The target was a C_GCAxxG_C_C family protein with this sequence: MVVDNTKQDFIEKVSKKAGDYEEMSVNCAQGTIAALAEEFDFDGIEELIKSASFFPGIMLRGETCGAVTGGLMALGMALGREKLSDPSYKTPEAAEELLRRRTLVWNFCEEFKEKWGSTMCNCVRPAIMGRDYNTMIPEERVQFINDDGAKMCRQPPEFAARLIAEILLAEGIEPKR

The starting design was a minibinder of 63 residues: QPSLFTSEEFFAEAAAELTLLRGLKPGDIDRAAEKLIDRFSRLVGEEYRPEVREAVEDARAEL

The site had two mostly helical patches. In one, target Tyr21 and Met24 offered nonpolar surface beside the acidic Asp20 and Glu23, and the binder covered this area with Leu4, Phe5, Phe10, Arg39, Phe40, Arg42 and Leu43. In the other, target Pro138, Val142 and Ile145 met binder Leu21, Leu24 and Leu36, while the binder's second helix made polar contacts with target Asn146 and Asp148.

All structures and effects described here came from a predictive model, and real binding may differ. Each trial mutated the current lead, meaning the best design up to that point, and was compared with it.

Trial 1 changed binder Leu20 to Phe, Leu21 to Tyr, Arg42 to Thr and Leu43 to Gln. If these mutations were made, the prediction ran, the binder would bind far worse. The variant could not be placed reliably on the target. Binder Leu21 had rested against target Val142 and Ile145, Leu43 against target Glu23 and Met24, and Arg42 had paired with that glutamate. Both patches were disturbed, so no single mutation could be blamed.

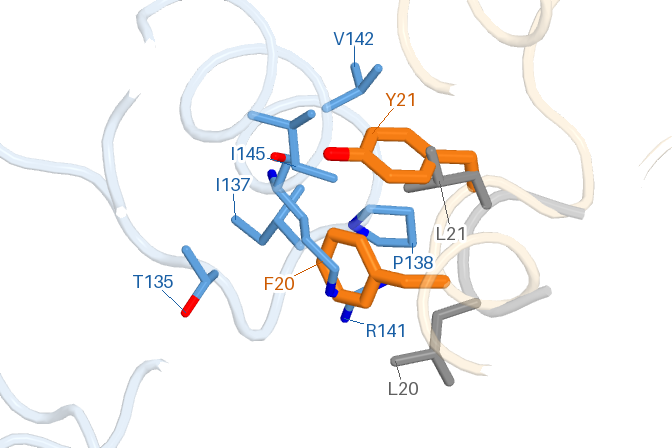
Binder Leu21 to Tyr and Leu20 to Phe, overlaid on the earlier pose near target Arg141, Val142 and Ile145, with old side chains gray, new ones orange and target residues blue. Here and below, any dashes link polar atoms that lie close in one sampled model; the discussion ignores those that don't recur across predictions.

In trial 2, the Ser3 to Pro variant was predicted to bind less tightly than the current lead. Neither residue kept a lasting contact with the target, so the contacts did not explain the loss. Proline restricts the backbone and may have altered the binder's opening loop.

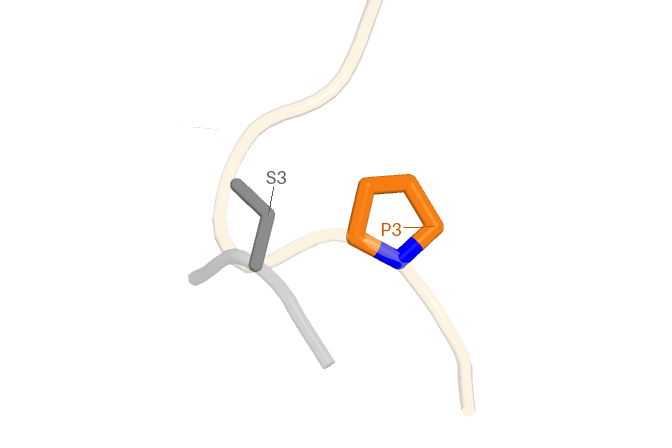
Binder Ser3 to Pro, with no target residue near enough to draw.

Modelled binding after Phe5 to Tyr, in trial 3, was on par with that of the current lead. The binder's ring still lay against target Tyr21 and Met24, though it no longer met Asp20. The extra hydroxyl seemed to be tolerated, but the mutation was not adopted in this trial.

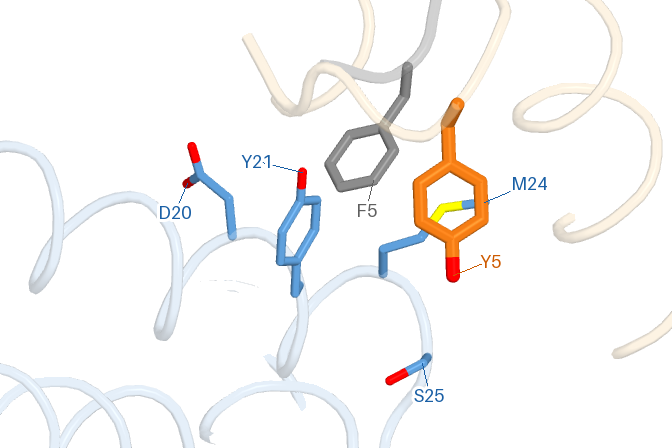
Binder Phe5 to Tyr beside target Asp20, Tyr21 and Met24.

Given Leu43 to His in trial 4, the model expected greatly diminished binding. Binder Leu43 had covered target Glu23 and Met24, and with histidine no dependable binding arrangement emerged. A polar ring was probably a poor substitute for leucine against the greasy methionine side chain.

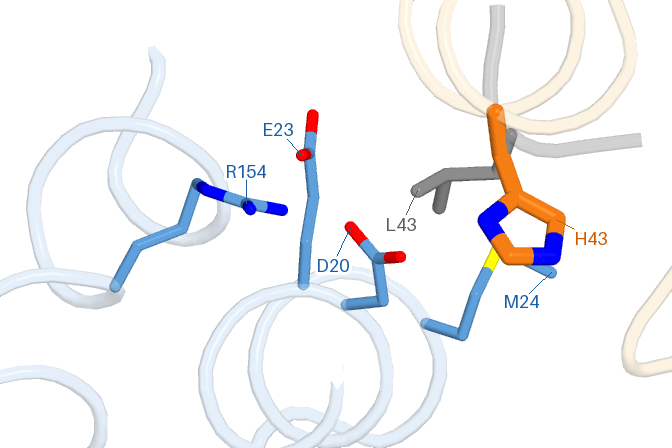
Binder Leu43 to His near target Asp20, Glu23 and Met24.

With Leu4 to Arg, Leu24 to Arg, Phe40 to Tyr and Arg42 to Glu, the binder of trial 5 was expected to bind far less avidly. Its position on the target became uncertain. Charges replaced the leucines that had lain against target Tyr21 and Pro138, a hydroxyl was added near target Met24, and an acid replaced the salt-bridge partner of target Glu23. Any of these could have contributed.

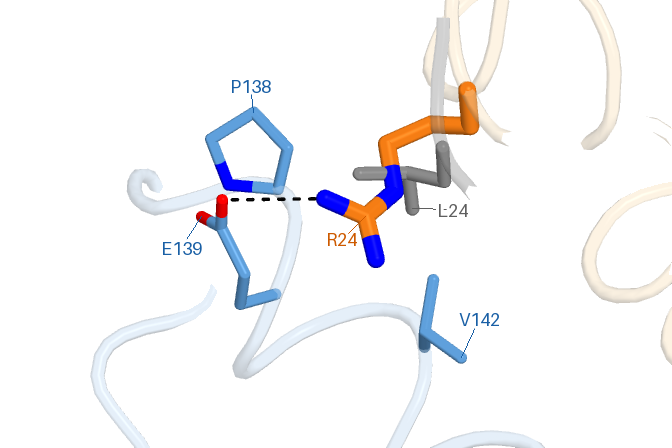
Binder Leu24 to Arg with target Pro138, Glu139 and Val142.

If Leu24 was changed to His, as in trial 6, predicted binding was far worse. This binder loop residue still reached target Pro138 and Val142 but lost Glu139. Binder Leu21 also came away from target Ile145, and binder Arg31 from target Asn146, suggesting that the leucine helped seat its neighbours on this patch.

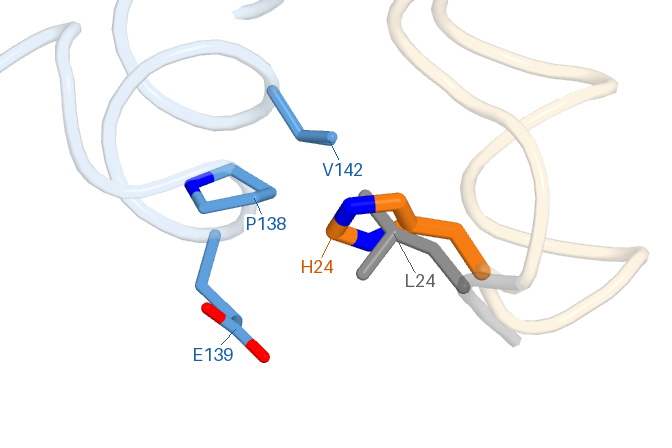
Binder Leu24 to His beside target Pro138, Glu139 and Val142.

Trial 7 combined Leu21 to Phe, Leu24 to Phe, Arg39 to His and Val44 to Thr, after which computed binding was far worse than that of the current lead. No convincing complex was found. Binder Arg39 had hydrogen bonded to the backbone of target Glu23 and Met24, a reach that histidine probably lacked. The larger rings may also have crowded target Val142, but the effects could not be separated.

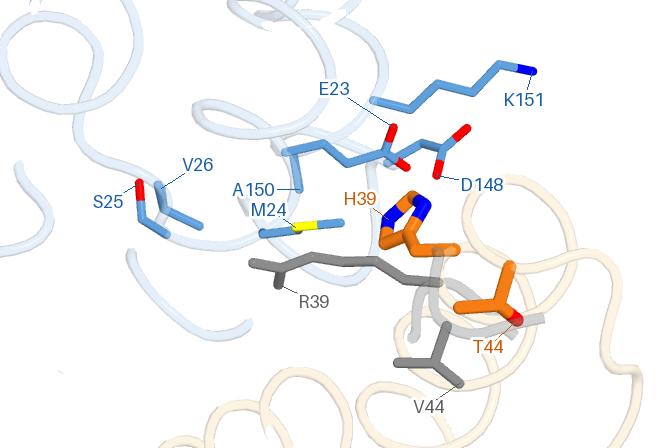
Binder Arg39 to His and Val44 to Thr, with target Glu23, Met24 and Ala150.

Given Glu13 to Gln in trial 8, the model expected improved binding. The binder's glutamate had only grazed target Met24, whereas glutamine settled against Met24 and Ser25 and hydrogen bonded to the Ser25 backbone. An amide can donate a hydrogen bond and is easier to bury than a carboxylate, which may explain the gain. The other patch shifted too: binder Ala32 met target Ile145 as binder Leu21 left it. This variant became the current lead.

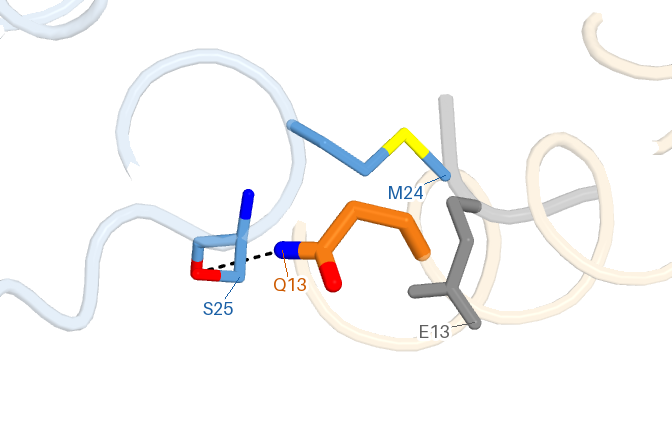
Binder Glu13 to Gln next to target Met24 and Ser25.

With Phe5 to Leu, Glu9 to Leu, Phe10 to Tyr and Leu43 to Phe, the binder of trial 9 was predicted to bind much less avidly. Binder Tyr10 and Phe43 kept their predecessors' contacts, but Leu5 lost hold of target Asp20, Tyr21 and Met24, and Leu9 found no partner. Binder Gln13 also lost its hydrogen bond. The patch around target Met24 appeared to loosen, though no one cause was isolated.

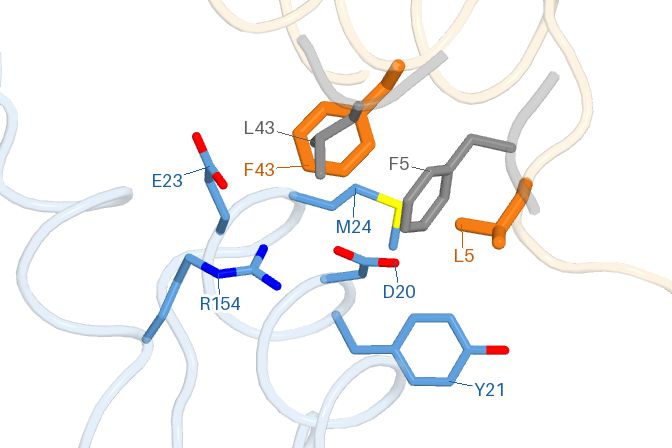
Binder Leu43 to Phe and Phe5 to Leu around target Asp20, Tyr21, Glu23 and Met24.

The Glu9 to Trp variant of trial 10 bound far less tightly than the current lead in the model. Binder Glu9 had merely brushed target Met24, and tryptophan made no stable contact. Binder Leu4, Phe5 and Gln13 lost touch with target Lys17, Asp20 and Met24, respectively, so the bulky ring may have acted by displacing its neighbours.

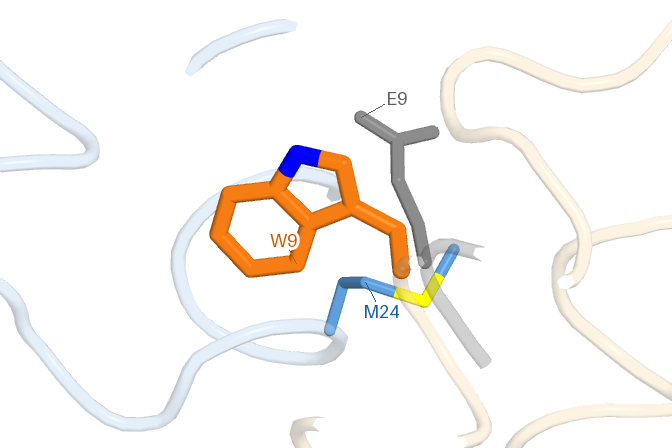
Binder Glu9 to Trp near target Met24.

Trial 11 introduced Glu17 to Tyr, Leu20 to Gln, Arg31 to Glu and Arg39 to Ile, and predicted binding fell far below that of the current lead. The model could not settle on a placement. Binder Leu20 had contacted target Arg141, and binder Arg31 target Asn146. Isoleucine also had no side-chain donor to replace the hydrogen bonds of binder Arg39, one plausible cause among several.

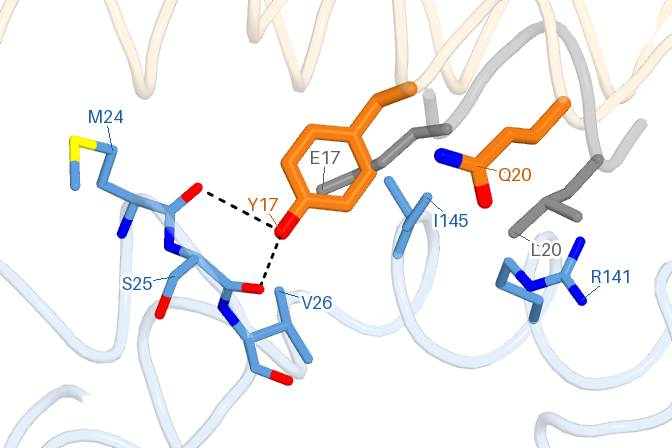
Binder Glu17 to Tyr and Leu20 to Gln, with target Met24, Val26, Arg141 and Ile145.

Given Leu20 to Val, Leu24 to Val, Ala32 to Tyr and Leu43 to Tyr in trial 12, the model expected sharply diminished binding. Again there was no trustworthy bound structure. Binder Ala32 had sat against target Ile145, where a tyrosine may not have fitted, while the shorter valines may have fallen short of target Arg141 and Pro138.

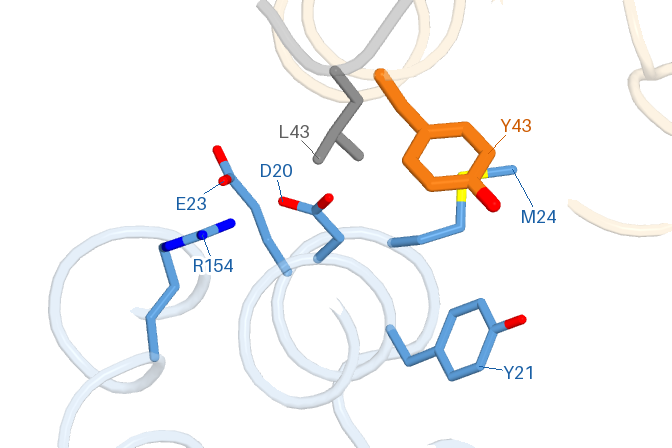
Binder Leu43 to Tyr beside target Asp20, Glu23 and Met24.

With Phe5 to Gln, in trial 13, the binder was expected to bind less avidly. Glutamine gave up the ring's contacts with target Asp20, Tyr21 and Met24, and binder Gln13 slipped from target Met24. Gains around target Ile145 and Asn146 apparently did not compensate. Since tyrosine had been tolerated, binder position 5 seemed to prefer an aromatic ring.

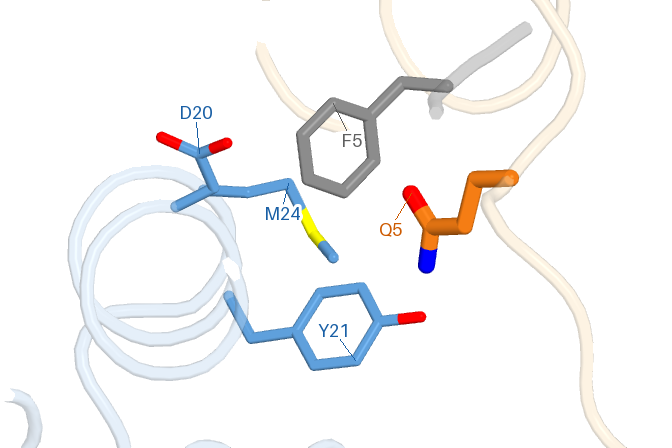
Binder Phe5 to Gln with target Asp20, Tyr21 and Met24.

Trial 14 changed Pro2 to Leu, Phe5 to Tyr, Glu9 to Asp and Phe10 to Tyr. If all four were made, the binder was predicted to bind better. Binder Pro2 had made no lasting contact, but Leu2 lay against target Asp20 and Tyr21, and binder Ser3 gained a hydrogen bond to target Glu38. Both new tyrosines stayed on target Met24, which binder Asp9 only skimmed. Binder Leu21 regained target Ile145, while binder Gln13 let go of target Ser25. Fuller coverage by the opening loop was a plausible reason for the gain, although the credit belonged to the set. All four mutations joined Gln13 in the current lead.

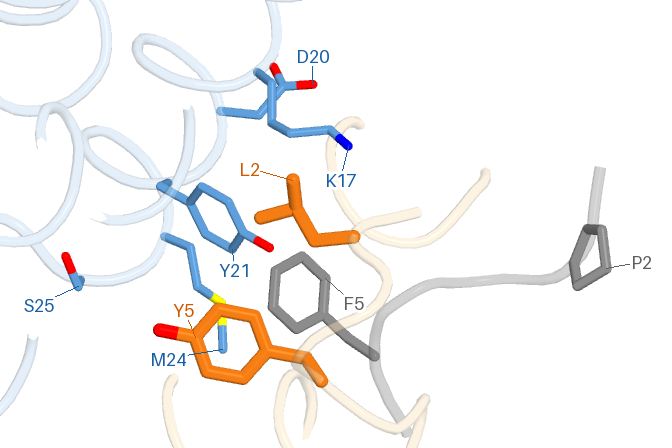
Binder Phe5 to Tyr and Pro2 to Leu near target Asp20, Tyr21 and Met24, with the old binder overlaid on the new pose.

In trial 15, the Leu24 to Lys variant was computed to bind less tightly than the current lead. Lysine kept contact with target Pro138 and Val142 and even formed a salt bridge with Glu139. Taken with the histidine result, this suggested that leucine's nonpolar fit mattered more here than a charge pair, which often gains little when water competes for it.

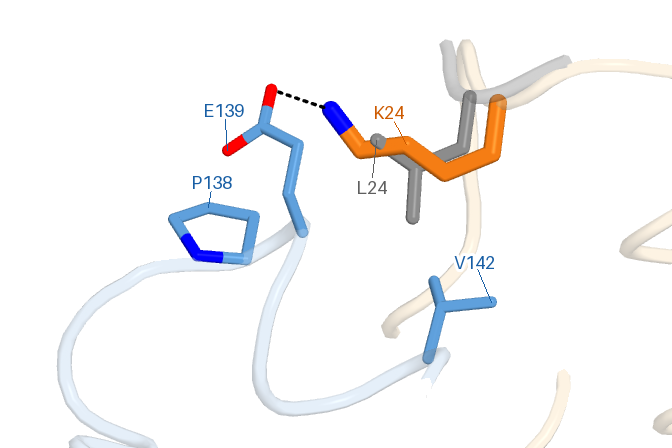
Binder Leu24 to Lys near target Pro138, Glu139 and Val142.

Predicted binding after Asp28 to Ser, in trial 16, was about level with that of the current lead, which was retained. The smaller residue hardly reached target Val142 and lost a backbone hydrogen bond to target Asn146. Binder Ala32 and Lys35 gained contact with target Ile145, perhaps offsetting those losses.

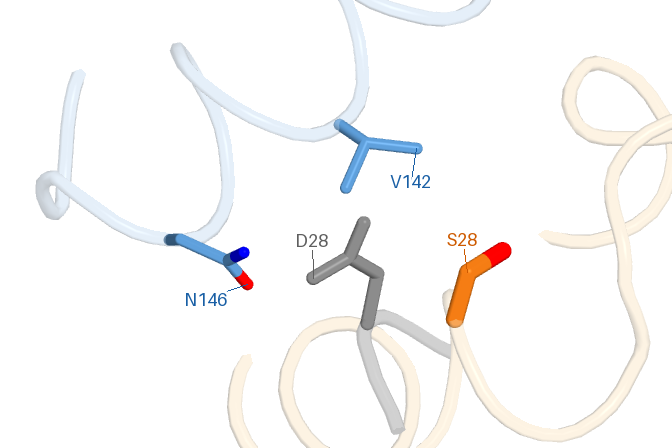
Binder Asp28 to Ser beside target Val142 and Asn146.

Given Leu24 to Gln, Arg31 to Leu, Lys35 to Thr and Arg42 to Glu in trial 17, the model expected diminished binding. Binder Gln24 lost target Glu139, and Thr35 lacked the salt bridge to target Asp148. The charge reversal at binder position 42 was a trade: arginine had paired with target Glu23 while facing the like charge of Lys151, and glutamate did the opposite. Binder Leu2 and Ser3 also disengaged. No mutation could be singled out.

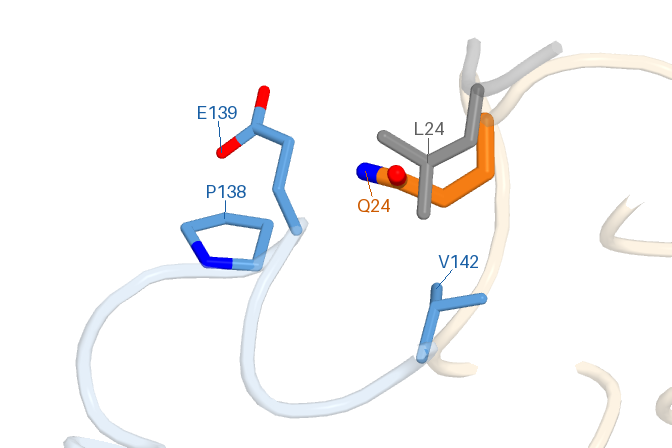
Binder Leu24 to Gln with target Pro138, Glu139 and Val142.

With Arg22 to Lys, in trial 18, the binder was predicted to bind much as before. Neither side chain engaged the target consistently, and the swap preserved the positive charge at this binder loop position. The current lead kept its arginine.

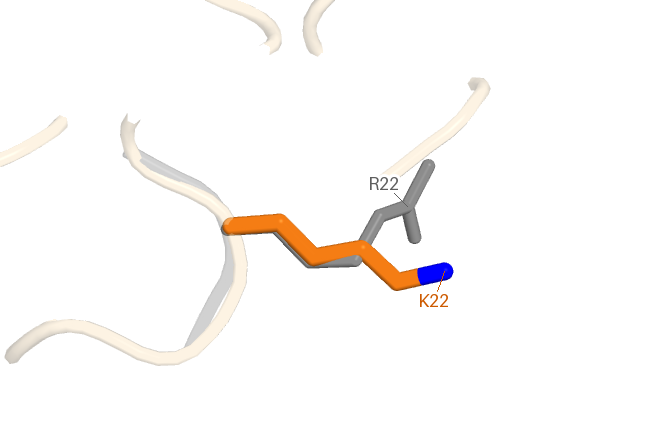
Binder Arg22 to Lys, with no target residue within drawing range.

If Leu2 to Phe, Leu4 to Tyr, Leu36 to Ile and Arg42 to Tyr were made together, as in trial 19, modelled binding was far worse. Both new rings in the binder's opening loop missed target Tyr21, with Tyr4 lying against target Glu38 instead. Binder Ile36 still met target Ile145, but Tyr42 lost the salt bridge to target Glu23, and binder Arg39 lost its hydrogen bond to target Met24. Both the altered loop and the missing polar contacts may have mattered.

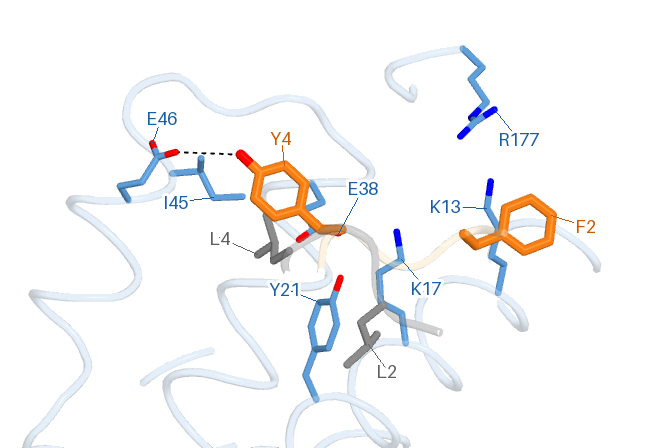
Binder Leu4 to Tyr and Leu2 to Phe, with target Lys17, Tyr21, Glu38 and Arg177.

The best design was therefore that of trial 14, which carried Pro2 to Leu, Phe5 to Tyr, Glu9 to Asp, Phe10 to Tyr and Glu13 to Gln and was predicted to bind far better than the starting design.

Its sequence was: QLSLYTSEDYFAQAAAELTLLRGLKPGDIDRAAEKLIDRFSRLVGEEYRPEVREAVEDARAEL

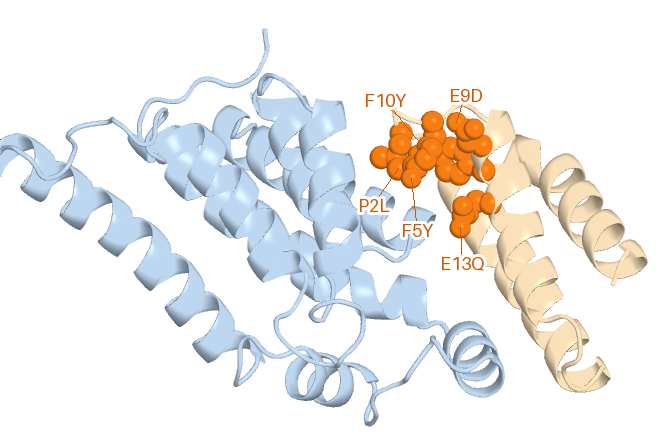
The final complex, with the target pale blue, the binder pale orange and side chains that differ from the start as orange spheres.

Overall, the predictions favored a binder that enclosed target Tyr21 and Met24 in uncharged side chains: aromatic rings at binder positions 5, 10 and 40, leucines at 2, 4 and 43, and glutamine at 13. Single mutations supported the choices at 5, 13 and 43, while the rest relied on contacts and combined trials. Over target Pro138, Val142 and Ile145, the favored design had leucines at binder positions 21, 24 and 36, with the clearest evidence at 24. Long basic residues completed the interface, with binder Arg39 reaching the target backbone, Arg42 pairing with target Glu23 and Lys35 with target Asp148, although none was tested alone.

The predictions argued against polar or charged replacements for binder Leu24, histidine at 43, loss of the ring at 5, tryptophan at 9 and proline at 3. They tolerated serine at 28 and lysine at 22, whereas every combination that replaced a leucine at the interface was expected to bind more weakly.